Q: How does a nanobody grip a surface made largely of loops, where exposed backbone, amides and acidic side chains lie among prolines and leucines? Polar groups that give up water need new partners, while nonpolar ones need a close fit. The target is a cupin domain protein from Gimesia.

Target sequence: MTDEPEPLKDASHLYEVERTEYHAQRPGFRIIELQISPTQNVPWHFHSQIQDTFYVIEGVLKIYLQDPQEEITLNAGETYSVQPRRPHLVTNAATSSTTFLVLQGIGEYDFVPLNEEAH

Starting nanobody: QVQLQESGGGLVQAGGSLRLSCAAAGRGISINNAGWFRQAPGKEREFVGTMPWVVDFTYYADSVKGRFIISRDNAKNTVYLQMNSLKPEDTAVYYCAALIRRYDSFVTKTYWGQGTQVTVSS

Folding the sequences together gives this model.
């Protein structure tokens, strides 16, 4: 029995970042630039239909994944793609802000937050 | 309402130690990440270190690495900063920052303490 909340079409109220900039916003596809502080993260979640592709511009991104469990560290210029329905947590592993792109698509965006304790 | 309460600051001689505490109070909350920042007079606020709550990975600024240790007590929703081998350059107001998630909404926000003064005399 899973304790998962309803998918959200807009997750901008669920977590904080230092800066957000949209580079593309088209039906089924978007490119977002995010900047997070050393204490901010994108909490555990998955997307039902879209793939996330991360591209680090500056700093160090550390992505924790489930199904299967993995830890991925990305330096500037490096990428990693997370398939639909794969739980992930996006953190800053630098001592200053980390800036990265998230290329999202193809498909309808949603955000399904996960309770870490219910894992 | 979520509140952070910092404690443990004070005056200490160089070479000494202090332990700061930051307790999160509120109903239906969990800490996802916690960290410490400091601001010396006339300087910008600087990062000291963080401890993500859900993974075992702690980051420290180079200037404090090896001397400062972050720890936590999950039962008390409290994060600690153990400061050893203190130097006059460590004199600053220390701020706790906690990334706190509410169980019922999944909303995650950063909360800041009011700051606690640490003064290291020669």
């Amino acid at each position: 029995m899973t304790d998962e909340p309803e998918p959200l079409k807009d997750a901008s109220h669920l977590y904080e970042v230092e800066r957000t900039e949209y580079h593309a916003q088209r039906p089924g596809f978007r490119i977002i630039e995010l900047q997070i502080s050393p204490t901010q993260n994108v909490p555990w979640h998955f997307h039902s239909q879209i793939q996330d592709t991360f591209y680090v511009i500056e700093g160090v991104l550390k992505i924790y994944l489930q199904d299967p469990q993995e830890e991925i560290t990305l330096n500037a210029g490096e990428t990693y793609s997370v398939q639909p329905r794969r739980p992930h947590l996006v953190t800053n592993a630098a001592t200053s802000s980390t800036t990265f792109l998230v290329l999202q698509g193809i498909g309808e965006y949603d955000f399904v937050p996960l309770n870490e304790e219910a894992h | 309402q979520v509140q952070l309460q910092e404690s443990g600051g004070g005056l200490v001689q160089a070479g000494g130690s202090l332990r700061l505490s930051c307790a999160a109070a509120g109903r239906g909350i969990s800490i996802n990440n916690a960290g410490w920042f400091r601001q010396a007079p006339g300087k910008e606020r600087e990062f000291v270190g963080t401890m993500p709550w859900v993974v075992d990975f702690t980051y420290y600024a180079d200037s404090v690495k090896g001397r400062f240790i972050i720890s936590r007590d999950n039962a008390k929703n409290t994060v600690y900063l153990q400061m050893n081998s203190l130097k006059p350059e460590d004199t600053a107001v220390y701020y706790c920052a906690a990334l706190i998630r509410r169980y019922d909404s999944f909303v995650t926000k950063t909360y800041w303490g009011q700051g606690t003064q640490v003064t290291v005399s020669s």

A: We can compare each mutant with the parent sequence, meaning the best design so far. All structures and outcomes here come from computation, with nothing measured. Replacements are always in the binder, and numbering runs sequentially along each chain rather than by an antibody scheme.

Q: What happens with Arg101 to Gln and Phe106 to Val, both in CDR3?

A: The mutant ranks worse. It gives up a positive charge and an aromatic ring, but neither it nor the starting design can be placed reliably on the target, so contacts offer no explanation.

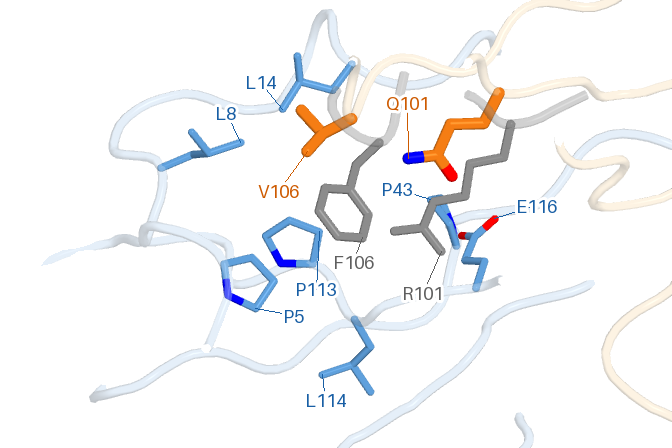
Arg101 to Gln and Phe106 to Val near target Pro5, Pro113, Leu114 and Glu116, with old side chains gray, new ones orange and target residues blue. In every panel, a dashed line is a polar contact in that particular model; the text follows the consensus of the predictions, so the two can differ.

Q: And Arg101 to Trp with Phe106 to Pro?

A: This pair is also predicted to diminish binding. Tryptophan adds bulk and proline restricts the backbone, but there is still no dependable complex to interpret.

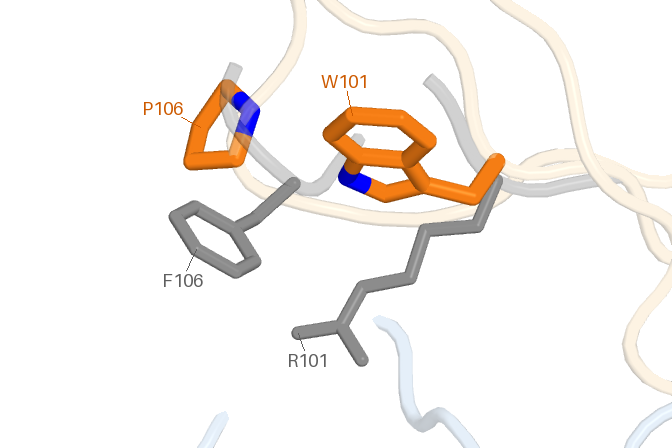
Arg101 to Trp and Phe106 to Pro, with the old binder laid onto the new pose and no target residue close enough to draw.

Q: What about Thr108 to Gln, also in CDR3?

A: It ranks far better and becomes the parent sequence. A well-defined complex appears, in which Gln108 hydrogen-bonds backbone to backbone with target Leu14 and rests against target Tyr15 and Pro43. It also hydrogen-bonds to the side chain and backbone of target Asn41. Threonine is short and branched, so greater reach may be what settles the loop.

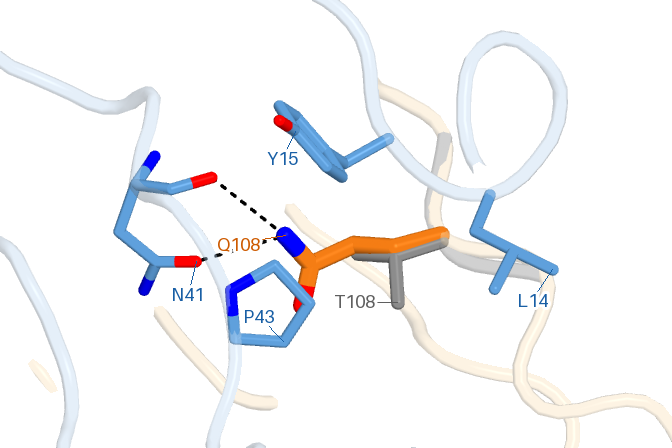
Thr108 to Gln beside target Leu14, Tyr15, Asn41 and Pro43.

Q: How do Ser30 to Arg, Tyr59 to Lys and Gln108 to Tyr fare together?

A: They are predicted to boost binding, and all are carried forward. In CDR1, where Ser30 has no steady partner, Arg30 forms a salt bridge with target Glu117. In CDR2, Tyr59 only leans on target Ala93, whereas Lys59 lies along that patch and donates hydrogen bonds to the backbone of target Pro38, Asn92 and Ala94. Carbonyl oxygens are natural partners for its ammonium group.

Tyr108 keeps the contacts with target Leu14 and Pro43, and trades those with target Tyr15 and Asn41 for a hydrogen bond to target Glu116. Elsewhere, binder Asn32 picks up target Asn41 and binder Arg101 reaches target Asn115, though some packing is lost. No single replacement can take the credit.

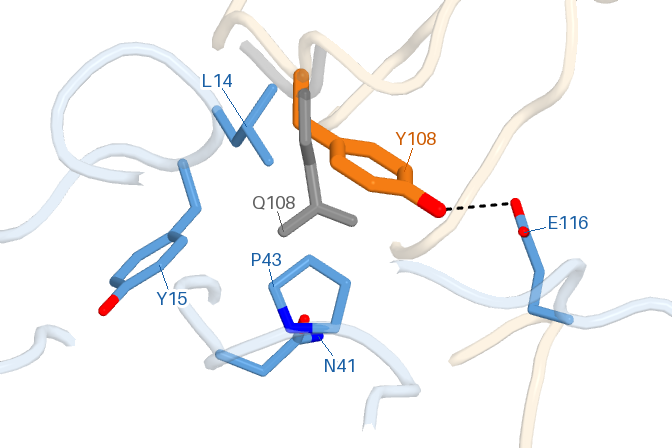
Gln108 to Tyr among target Leu14, Tyr15, Asn41, Pro43 and Glu116.

Q: What does Thr110 to Asn do in CDR3?

A: It ranks worse, so threonine stays. Both residues hydrogen-bond to target Glu16 through backbone and side chain, leaving the difference unexplained.

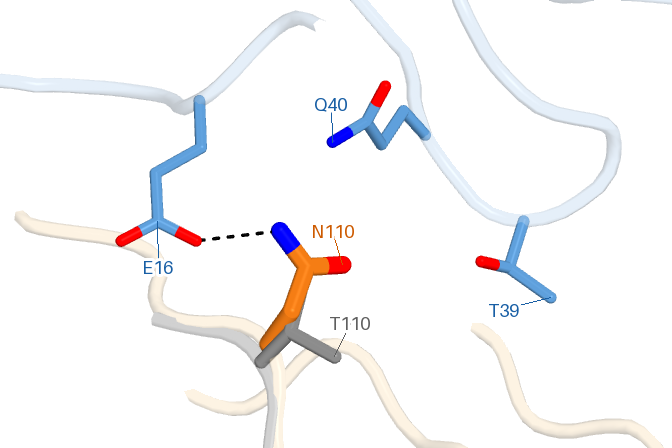
Thr110 to Asn near target Glu16, Thr39 and Gln40.

Q: And Val54 to Ala in CDR2, with Val107 to Ala in CDR3?

A: Predicted binding diminishes sharply, and the binder's placement becomes uncertain. In the parent sequence, Val54 sits against target Glu116, while Val107 only grazes target His13 and Leu14. The valines may supply packing or loop shape that alanine cannot, but their effects are not separated.

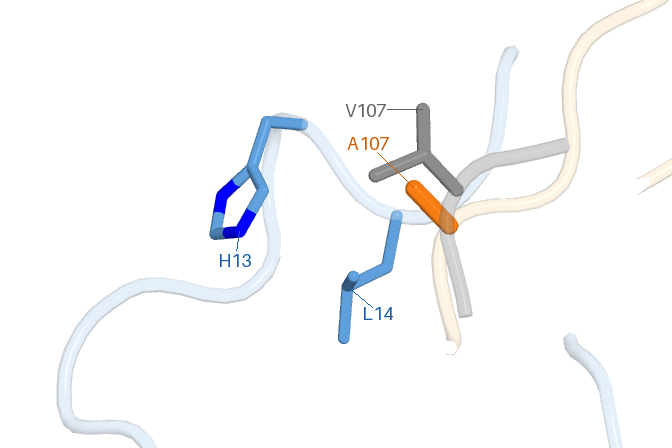
Val107 to Ala beside target His13 and Leu14.

Q: Suppose CDR3 takes Arg101 to Tyr, Tyr108 to Lys and Lys109 to Asp?

A: That mutant ranks far worse and yields no trustworthy complex. In the parent sequence, target Glu116 makes a salt bridge with Arg101 and a hydrogen bond with Tyr108, and Lys109 brushes target Glu16. Changing the partners of one glutamate while putting an acid near another may be too disruptive.

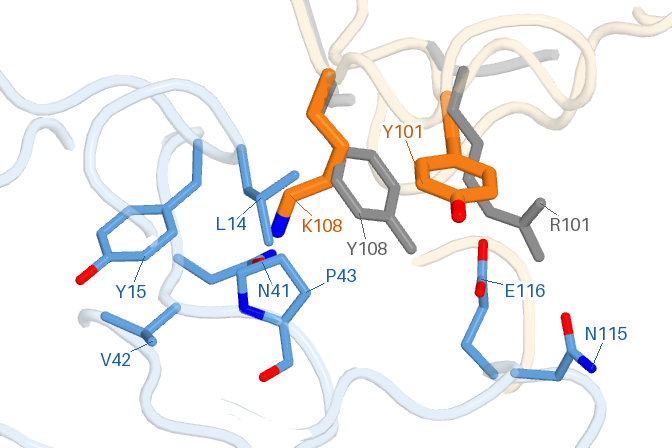
Tyr108 to Lys and Arg101 to Tyr, laid onto the parent's pose near target Leu14, Pro43, Asn115 and Glu116.

Q: What about Tyr103 to Phe?

A: The ranking is essentially unchanged, and the parent sequence stays. Neither ring at this CDR3 position holds a steady contact with the target, so the hydroxyl appears to matter little.

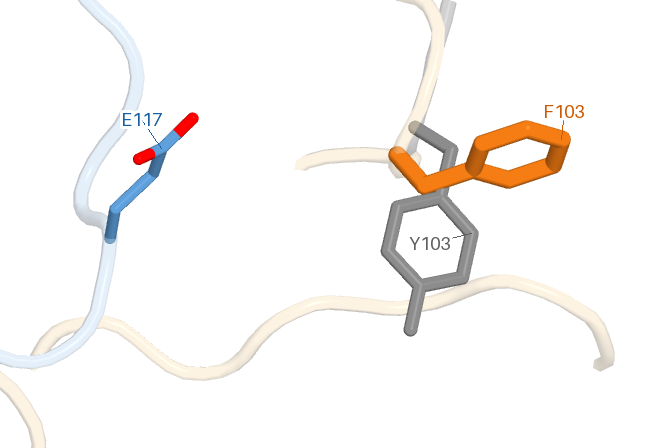
Tyr103 to Phe, with target Glu117.

Q: And Pro52 to Asn in CDR2, with Tyr103 to Arg?

A: This mutant ranks better and is the new parent sequence. Contacts explain little: Asn52 just reaches target Asn41 and Thr91, where proline has no steady partner, and position 103 still has none. A freer backbone or added positive charge near an acidic surface might help, but both are conjecture.

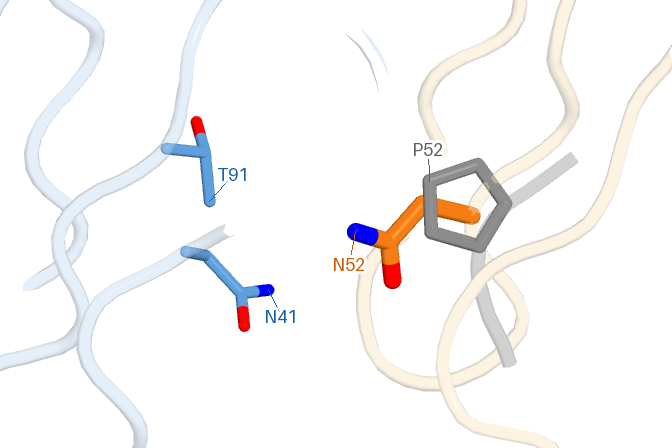
Pro52 to Asn near target Asn41 and Thr91.

Q: How does Thr110 to Asn behave in this parent sequence?

A: Here it ranks about level and is not kept. Asn110 retains the bonds to target Glu16 and adds others to target Gln40 and the backbone of target Thr39. Meanwhile, binder Asn32 loses target Asn41, and binder Lys59 loses its hydrogen bonds to target Pro38 and Asn92. The gains and losses plausibly cancel.

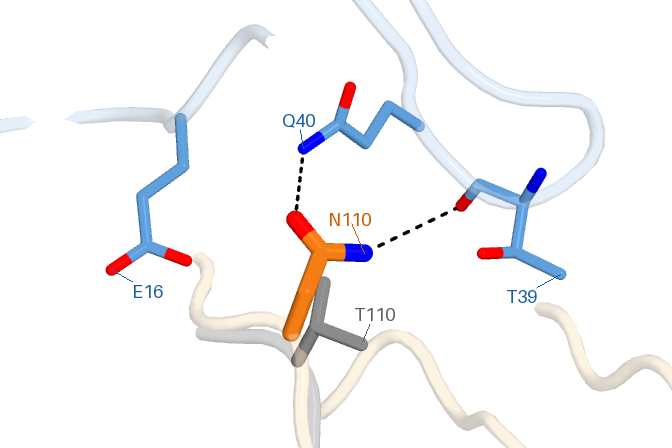
Thr110 to Asn beside target Glu16, Thr39 and Gln40.

Q: What comes of Asn32 to Tyr in CDR1, with Lys59 to Tyr and Tyr108 to Thr?

A: They are predicted to diminish binding greatly, leaving no reliable arrangement. All the old side chains make hydrogen bonds: Asn32 to target Asn41, Lys59 to target backbone and Tyr108 to target Glu116. The return of threonine, as in the poorly defined starting complex, is a suspect, but it is not isolated.

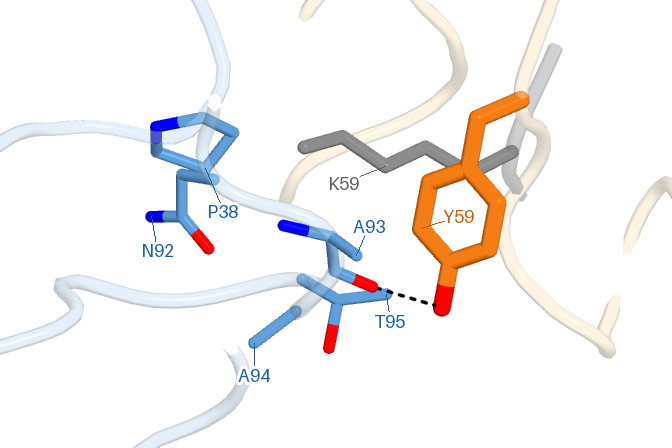
Lys59 to Tyr near target Pro38, Asn92, Ala93 and Ala94.

Q: And Leu99 to Ile, Phe106 to Pro and Tyr108 to Arg, all in CDR3?

A: The combination ranks far worse. Position 99 stays marginal. Phe106 nestles among target Pro5, Pro113, Leu114 and Asn115, whereas the smaller proline meets only target Leu14 and Pro113. Arg108 keeps the backbone bond and forms a salt bridge with target Glu116, but binder Arg30, Asn32 and Lys59 lose contacts. A new charge pair apparently cannot make up for everything surrendered.

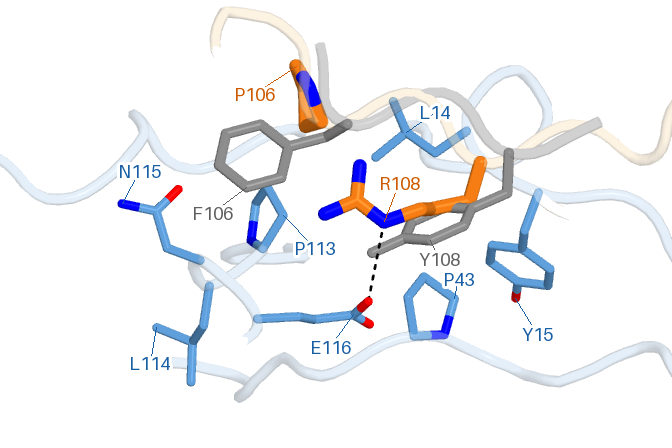
Tyr108 to Arg and Phe106 to Pro among target Leu14, Pro43, Pro113 and Glu116.

Q: What about Arg101 to Ser with Phe106 to Tyr?

A: Predicted binding holds about steady, and the parent sequence is retained. Tyr106 covers the same patch as phenylalanine. Ser101 loses the hydrogen bond to target Asn115 and the salt bridges to target Glu116 and Glu117. Those may be worth little, as is common where water competes, unless tyrosine compensates.

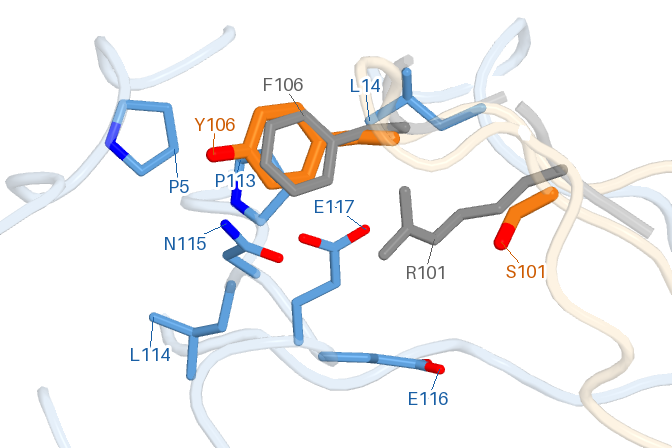
Phe106 to Tyr and Arg101 to Ser near target Pro5, Pro113, Asn115, Glu116 and Glu117.

Q: How do Asn33 to Gln in CDR1 and Phe57 to Ile in CDR2 compare?

A: They rank worse. The longer Gln33 shifts its hydrogen bond from the backbone of target Thr39 to that of target Pro38 and also engages target Asn41, while binder Lys59 and Asn32 lose their bonds to those partners. Phe57 lies against target Lys62 and Ala93, but Ile57 merely skims target Tyr64. Either competition for partners or lost packing could be responsible.

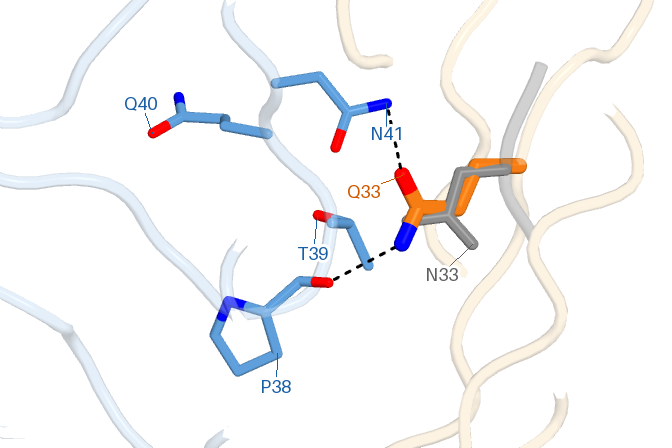
Asn33 to Gln beside target Pro38, Thr39, Gln40 and Asn41.

Q: And Asn32 to Tyr with Arg101 to Lys?

A: Binding is predicted to diminish steeply. Tyr32 abandons target Asn41 and settles against target Glu116, which Lys101 hardly reaches. Binder Arg30 and Val54 also lose packing on that acidic stretch. Since the mutant carrying Ser101 holds its rank, the bulky ring at 32 seems the likelier cause.

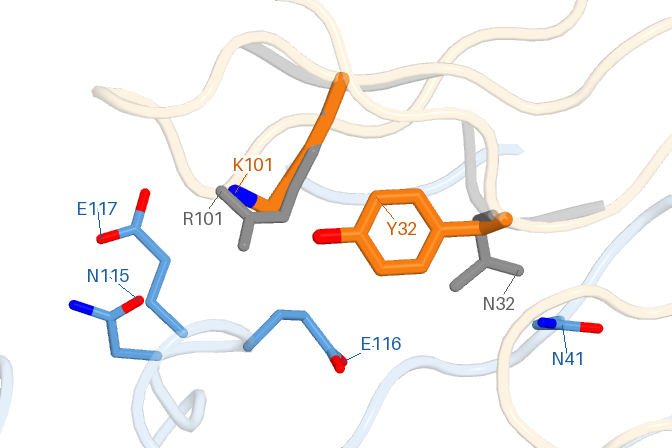
Arg101 to Lys and Asn32 to Tyr near target Asn41, Asn115, Glu116 and Glu117.

Q: What happens with Lys59 to Tyr, Leu99 to Ile and Phe106 to Leu?

A: The mutant ranks far worse, with no dependable placement. Leu99 is only peripheral in the parent sequence, so losing lysine's bonds to target backbone, the ring at 106, or both is the more plausible explanation.

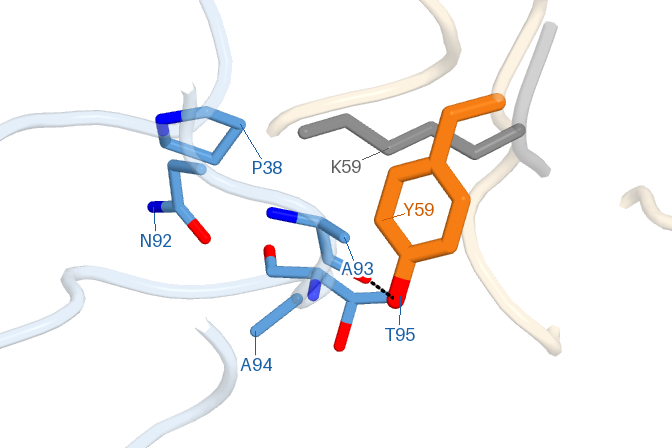
Lys59 to Tyr beside target Pro38 and Asn92 through Thr95.

Q: And Phe106 to Trp alone?

A: It makes no clear difference to the ranking and is not adopted. Tryptophan covers the same patch and extends to target Met1. Binder Val54 and Leu99 gain packing while Arg30 loses some. Phenylalanine seems large enough already.

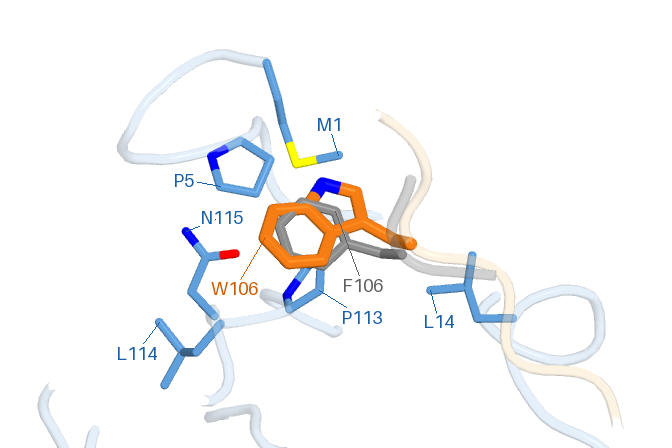
Phe106 to Trp among target Met1, Pro5, Pro113, Leu114 and Asn115.

Q: Which design is best overall?

A: The one carrying Ser30 to Arg, Pro52 to Asn, Tyr59 to Lys, Tyr103 to Arg and Thr108 to Tyr. It ranks far better than the start and has a confidently predicted interface.

Its sequence is: QVQLQESGGGLVQAGGSLRLSCAAAGRGIRINNAGWFRQAPGKEREFVGTMNWVVDFTKYADSVKGRFIISRDNAKNTVYLQMNSLKPEDTAVYYCAALIRRRDSFVYKTYWGQGTQVTVSS

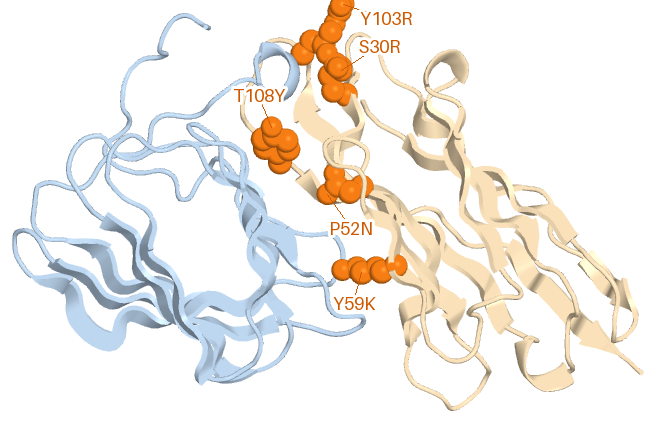
The whole final complex, with the target pale blue, the binder pale orange and side chains that differ from the start as orange spheres.

Q: So what does this target want from a binder?

A: The predictions favor glutamine or tyrosine at binder position 108, lying against target Pro43 with its backbone paired to target Leu14. Glutamine in place of threonine there is the only gain traced to a single replacement. With less certainty, they favor lysine at 59 for the target's backbone carbonyls, arginine at 30 for target Glu117, and short amides at 32 and 33 for target Asn41 and Thr39. They also favor aromatic rings at 57 and 106, with latitude in ring type at 106, and keeping Thr110 opposite target Glu16. Asn52 and Arg103 help as a pair, for unclear reasons.

Judging mostly from combined replacements, the predictions argue against bulk at 32, trimming both valines at 54 and 107, removing the ring at 106, and adding hydrogen bonds that cost neighboring residues theirs.